Interface mutations in a nanobody designed against a DUF2218 domain-containing protein from Alcanivorax

Target sequence: MFTTSATILTEQGQRLITRLGRHWGHKFDVTLSETELYIPFSATSHSRLTLNEGGLTAQISAAEPERLSTLKQVLTDHLQRFAKDQTLVFPWSD

Starting nanobody, numbered sequentially rather than by an antibody scheme: QVQLVESGGGLVQAGDSLRVSCAGSGFDFPNYDLGWFRQAPGKEREFVASIDQVYDTEYADSVRGRFTISRDNAESMMYLQMNSLKPEDTAVYYCAATTKVSRDLSHESKYSYWGQGTQVTVSS

Computed backbone of the complex, before any changes:
């Protein structure tokens, strides 16, 4: 299992996980709480976005490194498109 | 405004390869599911292939193994690589897009936006 994480500095964290969860809830069996969004992309890949004091932390897990790389791009693109008037920075740990 | 513009169609011989392209503009391309459809003269428009926001793909049985769909979100482009072309592949090829996230992208009613089409003609 390959993993990565990024802590994104933003004041929009709650809005982002709510909008992303609503968006992908039509396709995946997401779990959304006040502080967390869980997205099961497949049996072997998922993402967890957790609110914190400075913004949100995005974690991604996948069974293959190429799939992990694809999901980093997917999540980066979607979060950036949902953000209002802010360029987000995604410092992926891997 | 959302725009989808196909290109790369043409006249080829059976067995040839051809790549058609779809340029998207006026929308957040990475947040859309995408598809290719085709319509031969006198026939209804039919599904060819789809690629969703997480890069999962679907293909019609008639093209599986010969056609490959891909997307380049950085350039807002979708492609259809068509190999081993047959005369029955002759059609106008349309790209389509939707934000309506769905598990089944093979039906044209799922798509909100359509291009004008590009003609592909495969001669014997």
């Amino acid at each position: 299992m390959f993993t990565t994480s990024a802590t994104i500095l933003t004041e929009q964290g709650q809005r982002l996980i709510t909008r992303l969860g609503r968006h992908w809830g039509h396709k995946f069996d997401v779990t959304l709480s006040e502080t967390e969004l869980y997205i099961p992309f497949s049996a072997t890949s998922h993402s967890r976005l957790t609110l914190n004091e400075g913004g949100l932390t995005a974690q991604i897990s996948a069974a293959e490194p190429e799939r992990l790389s694809t999901l980093k791009q997917v999540l980066t693109d979607h979060l950036q498109r949902f953000a209002k008037d802010q360029t987000l920075v995604f410092p992926w740990s891997d | 405004q959302v725009q989808l513009v196909e290109s790369g169609g043409g006249l080829v011989q059976a067995g040839d390869s051809l790549r058609v392209s779809c340029a998207g503009s006026g929308f957040d391309f990475p947040n859309y599911d995408l598809g290719w459809f085709r319509q031969a003269p006198g026939k209804e428009r039919e599904f060819v292939a789809s690629i969703d926001q997480v890069y999962d793909t679907e293909y019609a049985d008639s093209v599986r193994g010969r056609f490959t769909i891909s997307r380049d979100n950085a350039e807002s482009m979708m492609y259809l690589q068509m190999n081993s072309l047959k005369p029955e592949d002759t059609a106008v090829y349309y790209c389509a897009a939707t934000t309506k996230v769905s598990r089944d992208l093979s039906h044209e009613s799922k798509y909100s936006y359509w291009g004008q089409g590009t003609q592909v003609t495969v001669s014997s």

All structures, and every judgment of whether a mutation strengthened, weakened or preserved binding, were computed rather than measured.

1. The first candidate carried D52L in CDR2, where the binder's Asp52 lay against the target's Lys27 and formed a salt bridge with it. The model expected binding to fall sharply relative to the working design, the best sequence so far and at this stage the starting one. No reliable pose emerged. Leucine cannot pair with a positive charge, so the missing salt bridge was a likely cause.

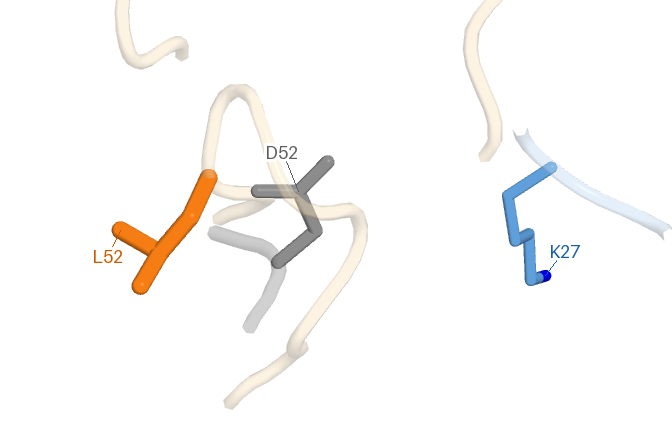
D52L beside the target's Lys27, with the old side chain in gray, the new one in orange and the target in blue. Here and below, any dashes link polar atoms that lie close in one sampled model; only those that persist from model to model count as bonds in the text.

2. Y55D in CDR2 was combined with R103K in CDR3. Tyr55 had rested on the target's helical Thr70 and Val74, while Arg103 hydrogen-bonded to the backbone of its Lys27 and paired with its Asp29. With these mutations, the binder was expected to bind far less tightly, and it could not be placed with confidence. Aspartate offers little surface for packing and lysine has fewer hydrogen-bond donors than arginine, so either could have contributed.

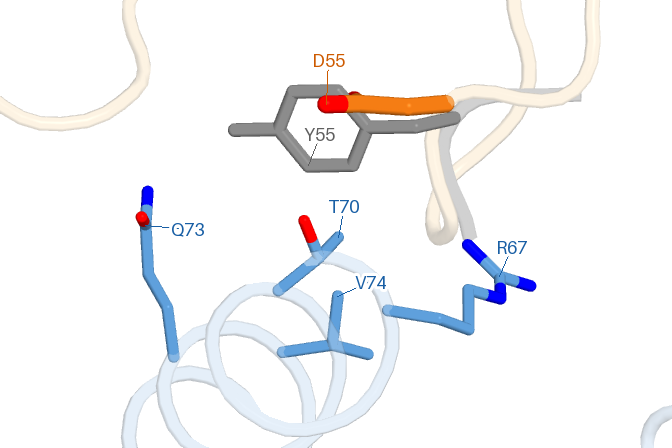
Y55D, laid onto the working design's pose, near the target's Arg67, Thr70, Gln73 and Val74.

3. Y55A, made alone, removed the ring that covered the target's Thr70 and Val74. For this candidate, the predicted association was strongly disfavored relative to the working design. The pose was again uncertain, and a methyl group was probably too small to cover that stretch of helix.

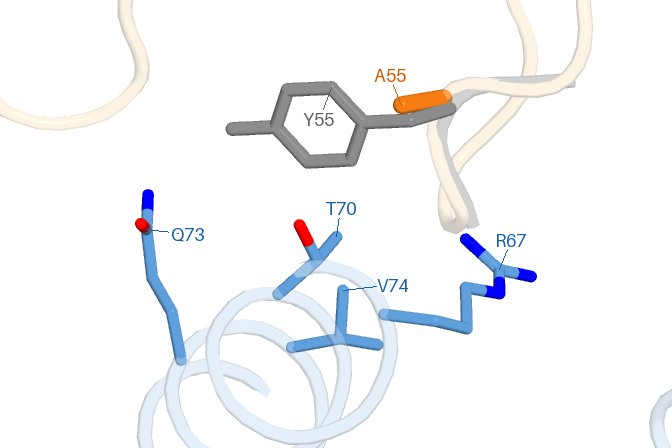
Y55A, laid onto the working design's pose, with the target's Arg67, Thr70, Gln73 and Val74.

4. V101F and R103S were introduced together in CDR3. Val101 had packed against the target's His26 and Lys27, and Arg103 engaged the Lys27 backbone and Asp29. Binding was expected to decrease greatly, and the model settled on no dependable arrangement. Serine cannot form the salt bridge and phenylalanine may have crowded the site, but their effects could not be separated.

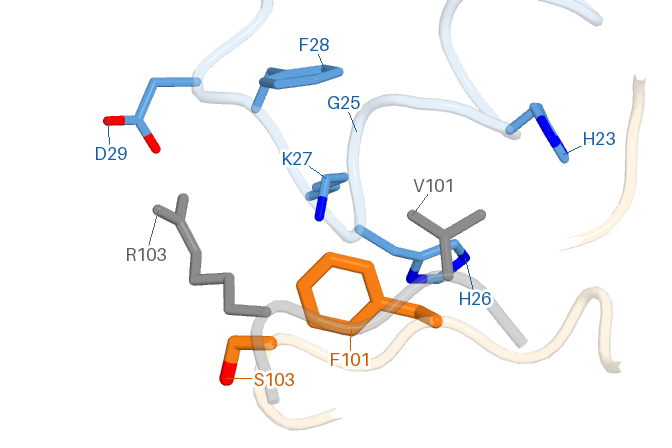
V101F and R103S, laid onto the working design's pose, near the target's His23 and Gly25 through Asp29.

5. V54K in CDR2 was paired with S102Y in CDR3. Val54 sat among the target's Trp24, Phe28 and Phe41 and made a backbone hydrogen bond with its Arg67, while Ser102 made one with its Lys27. Modeling suggested that the binder lost much of its affinity, leaving no trustworthy pose. Burying a charged lysine in that aromatic pocket was a plausible cause, although it was not tested alone.

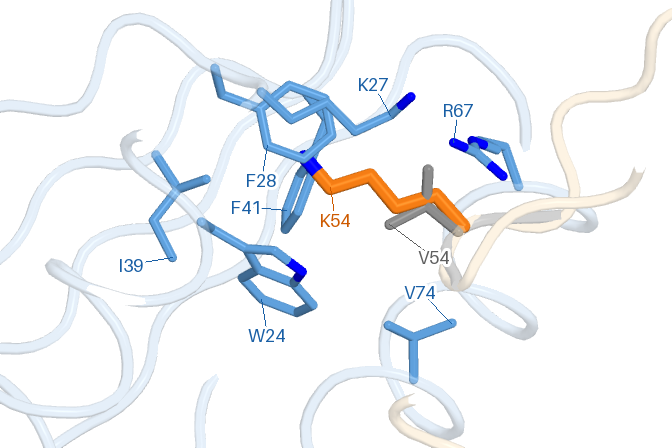
V54K, laid onto the working design's pose, among target residues including Trp24, Phe28, Phe41 and Arg67.

6. D56N neutralized a CDR2 aspartate that had formed a salt bridge with the target's Arg67. Compared with the working design, it produced tighter predicted binding. Asn56 hydrogen-bonded to both Arg67 and the backbone of the target's Phe41, and the binder's Arg103 came to rest against Lys27. An amide can donate as well as accept hydrogen bonds, which probably suited this site better than a charge. D56N was carried forward.

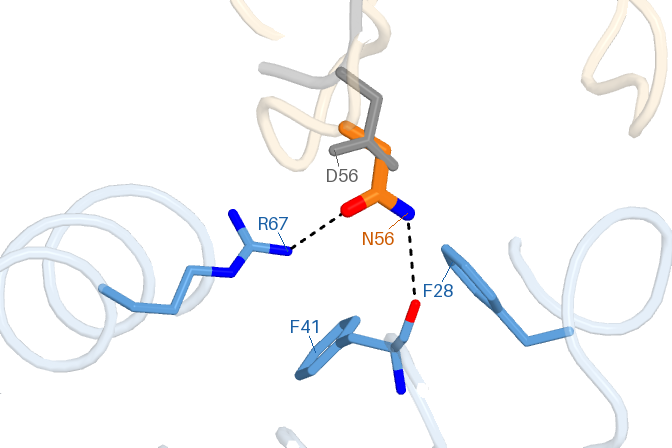
D56N with the target's Phe28, Phe41 and Arg67.

7. Y55I placed a branched aliphatic side chain where the binder's tyrosine had lain across the target's Thr70 and Val74. The model expected binding to fall. Ile55 touched only Thr70, and its shape may have matched the helix surface less well than a flat ring.

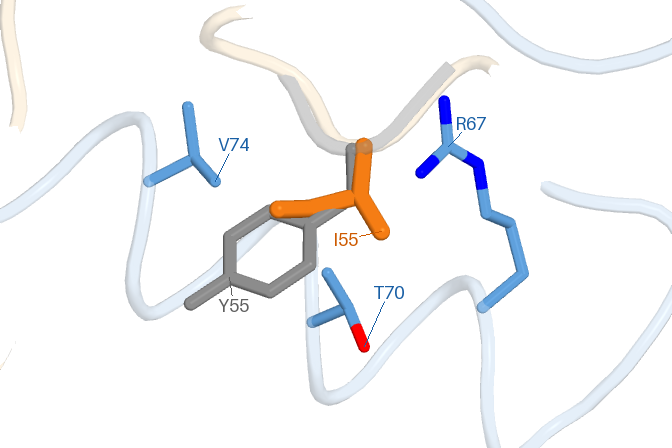
Y55I beside the target's Arg67, Thr70 and Val74.

8. D52E lengthened the acidic side chain that packed and paired with the target's Lys27. With this mutation, the binder was expected to bind less tightly. Glu52 kept both interactions, so the contacts did not explain the loss, though a longer, more flexible side chain may have been costlier to hold in place.

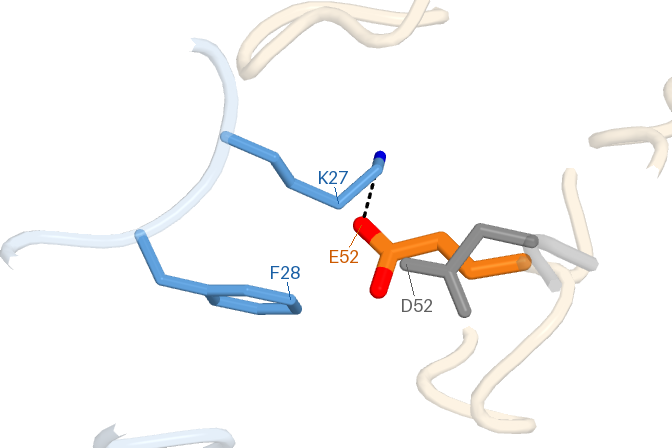
D52E with the target's Lys27 and Phe28.

9. V101P replaced the CDR3 valine that touched the target's His26 and Lys27. For the binder carrying it, the predicted association was favored over the working design. Pro101 kept those neighbors and also reached His23 and Trp24, while the binder's Arg103 gained contact with Phe28. The compact ring probably fitted closely against this helix and may have stiffened the loop. V101P was retained.

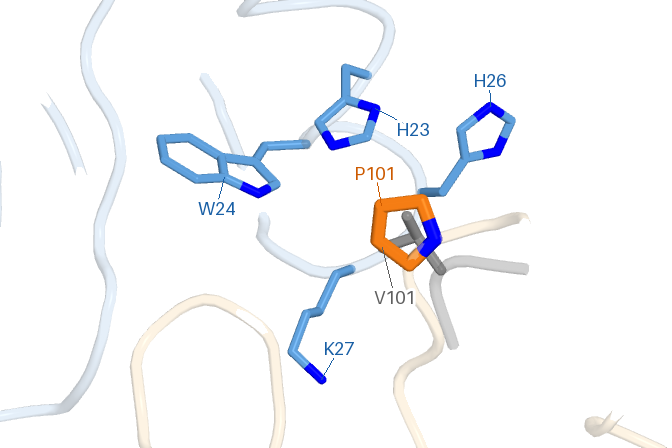
V101P against the target's His23, Trp24, His26 and Lys27.

10. N31F altered a CDR1 asparagine that lay against the target's His78 and hydrogen-bonded to it. Binding was expected to increase. Phe31 packed against His78, Arg81 and Phe82, and this broader coverage apparently outweighed the lost hydrogen bond. Elsewhere, the target's Lys27 lost a salt bridge with the binder's Asp33 and contact with Pro101, and Arg103 withdrew from Phe28. N31F joined the working design.

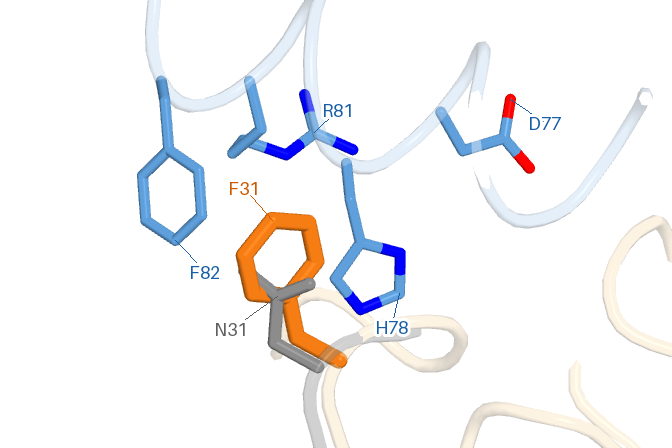
N31F with the target's Asp77, His78, Arg81 and Phe82.

11. P101Y and L105V were made together in CDR3, where Pro101 rested on the target's His23 and Trp24 and Leu105 only grazed its Lys27. Modeling suggested a large loss of affinity. Tyr101 lay against His26 and Lys27 instead, and Val105 made no lasting contact. The binder's Asp33 regained its salt bridge, but Ser102 and Arg103 lost their hold on Lys27. The bulky tyrosine may have displaced the loop, although L105V could also have contributed.

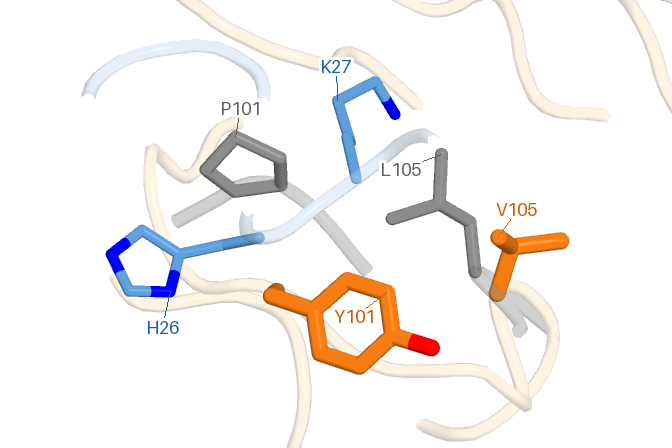
P101Y and L105V near the target's His26 and Lys27, with the old binder laid onto the new pose.

12. V54M was combined with R103S. Val54 occupied the pocket of the target's Trp24, Phe28, Phe41 and Val74, while Arg103 bound the backbone of Lys27 and Phe28 and paired with Asp29. The pair produced much looser predicted binding. Met54 preserved the valine's contacts, but Ser103 had no stable partner and the pose shifted. The binder's Pro30 gained a backbone hydrogen bond to His78, while Asp52, Asn56 and Pro101 lost contacts. Removing the arginine was a likely cause, though the larger methionine may also have moved the binder.

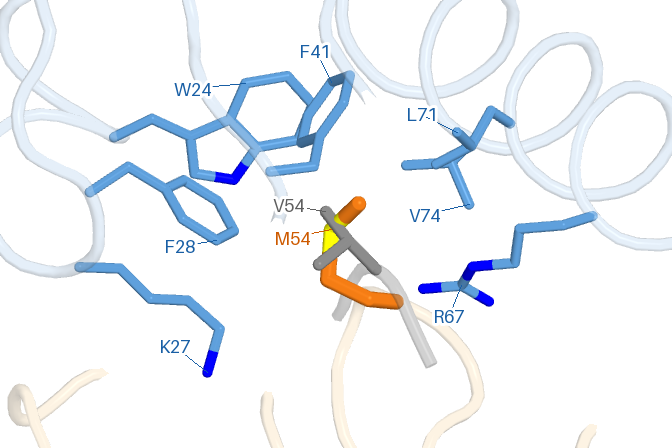
V54M among target residues including Trp24, Phe28, Phe41 and Val74.

13. D28S changed a CDR1 aspartate that packed against the target's Arg81 and formed a salt bridge with it. The model expected binding to hold roughly steady. Ser28 scarcely reached Arg81, suggesting that this ion pair contributed little. The working design kept Asp28.

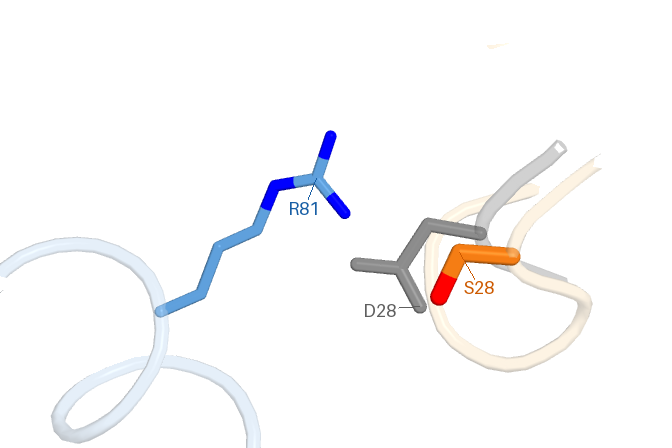
D28S beside the target's Arg81.

14. D28Y put an aromatic ring in place of the same partner of the target's Arg81. With it, the binder was expected to bind about as tightly. Tyr28 lay against Arg81 and hydrogen-bonded to the backbone of Asp77, while the binder's Arg103 moved a backbone hydrogen bond from Lys27 to His26. Position 28 appeared tolerant, and the mutation was not adopted.

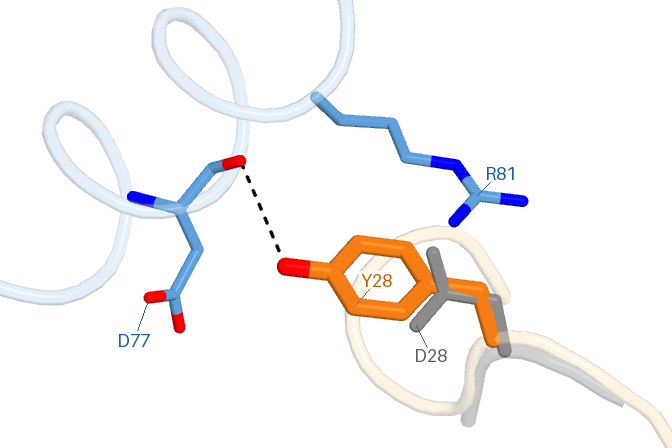
D28Y with the target's Asp77 and Arg81.

15. P30R in CDR1 accompanied S102R in CDR3. Pro30 had only brushed the target's Asp77 and His78, and Ser102 made a backbone hydrogen bond with its Lys27. The predicted association was favored over the working design. Arg30 packed against Asp77 in a salt bridge, and Arg102 kept the backbone bond. The binder's Pro101 and Arg103 regained contact with Lys27 and Phe28, respectively, while Asp28 let go of Arg81. The new charge pair was a plausible source of the gain, but neither mutation was made alone. Both were carried forward.

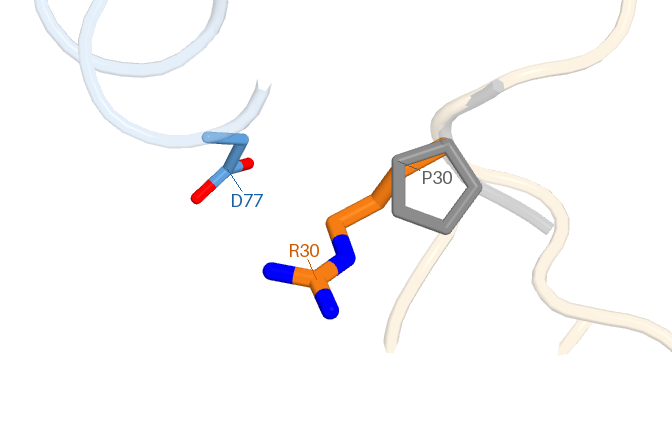
P30R beside the target's Asp77.

16. Y55H substituted a smaller ring for the tyrosine over the target's Thr70 and Val74. Binding was expected to stay about level, and Tyr55 was kept. His55 touched only Thr70, just as isoleucine had, so the contacts did not explain their different outcomes. A flat aromatic side chain may have mattered more than reaching Val74.

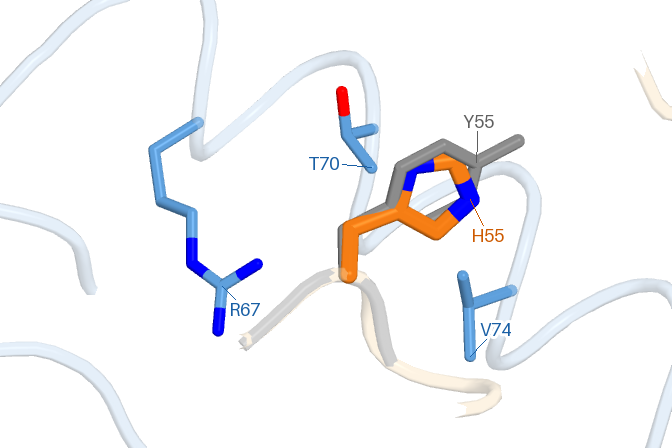
Y55H near the target's Arg67, Thr70 and Val74.

17. Q53E charged a CDR2 glutamine that hydrogen-bonded to the target's His23, Trp24 and His78 and packed against His78. Modeling suggested that the binder roughly retained its affinity. Glu53 kept these interactions and added packing on Trp24, and the binder's Asp33 paired with Lys27 again. Equal length probably let glutamate reach the same partners. Gln53 remained in the working design.

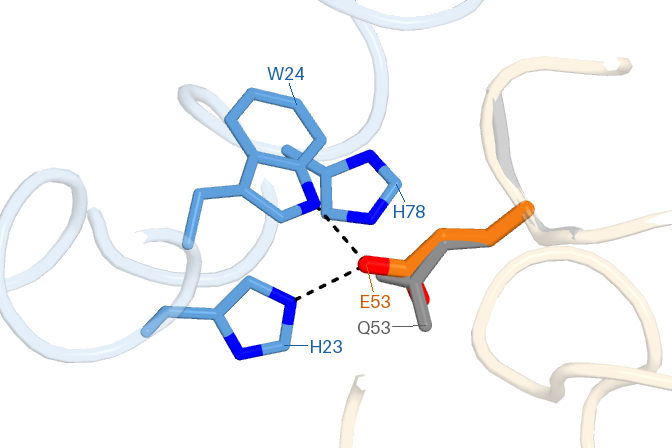
Q53E among the target's His23, Trp24 and His78.

18. Q53N was paired with P101I. Gln53 bridged the target's His23, Trp24 and His78, and Pro101 packed against His23, Trp24 and Lys27. Together the mutations produced looser predicted binding. Asn53 bonded only to Trp24, and Ile101 no longer touched that residue. Although the Asp33 salt bridge returned, the binder's Arg102 lost its bond to Lys27 and Arg103 released Phe28. Asparagine's shorter reach, a less constrained CDR3, or both could have been responsible.

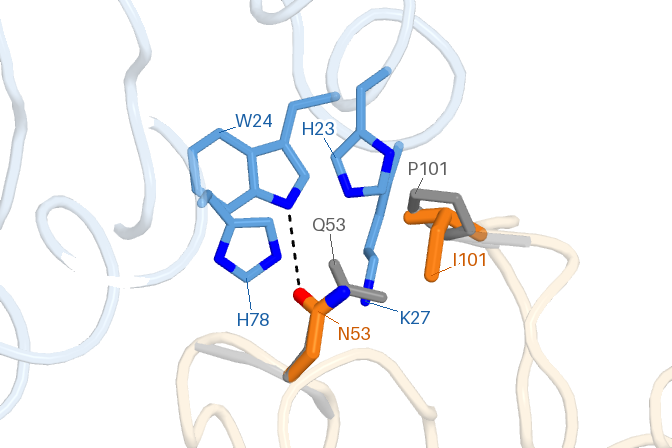
Q53N and P101I with the target's His23, Trp24, Lys27 and His78.

19. R102Y replaced a CDR3 arginine whose contact with the target was a backbone hydrogen bond to Lys27. The model expected binding to remain about the same. Tyr102 preserved that bond, although the binder's Arg103 lost its contacts with Phe28. The side chain at 102 seemed to matter little, which pointed toward V54K as the difficulty in candidate 5. R102Y was not adopted.

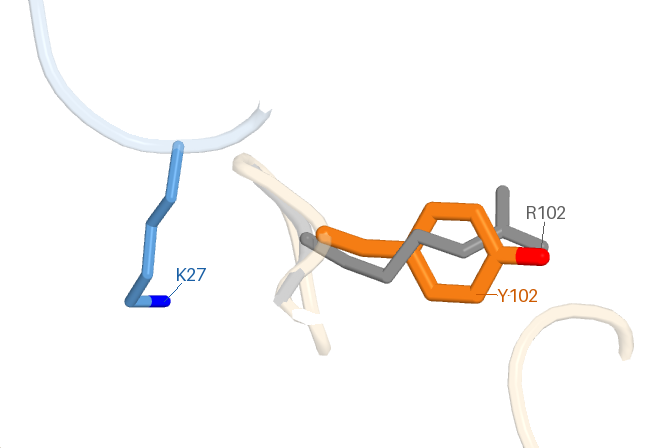
R102Y beside the target's Lys27.

The best design overall was candidate 15, which carried P30R, N31F, D56N, V101P and S102R. It had a confidently modeled interface and was predicted to bind far better than the starting nanobody.

Its sequence: QVQLVESGGGLVQAGDSLRVSCAGSGFDFRFYDLGWFRQAPGKEREFVASIDQVYNTEYADSVRGRFTISRDNAESMMYLQMNSLKPEDTAVYYCAATTKPRRDLSHESKYSYWGQGTQVTVSS

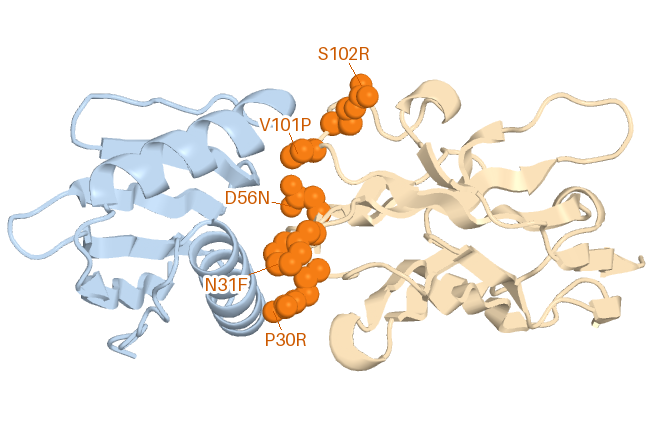
The final complex, with the target in pale blue, the binder in pale orange and side chains that differ from the start as orange spheres.

In CDR2, the predictions favored aspartate at 52 against the target's Lys27, and glutamine or glutamate at 53 to span His23, Trp24 and His78. They favored a compact hydrophobic valine at 54 in the pocket of Trp24, Phe28, Phe41 and Val74, a tyrosine or histidine ring at 55 over Thr70, and asparagine at 56 between Arg67 and the Phe41 backbone. In CDR3, they favored proline at 101 against His23 and Trp24, and arginine at 103 to grip the target's backbone and Asp29. In CDR1, the preferred design placed phenylalanine at 31 on His78 and Arg81, and arginine at 30 opposite Asp77. Positions 28 and 102 tolerated quite different side chains.

The predictions argued against a hydrophobic or longer side chain at 52 and against losing the ring at 55. On the less certain evidence of paired mutations, they also discouraged shortening residue 53, placing lysine or methionine at 54, adding bulk at 101, and replacing Arg103.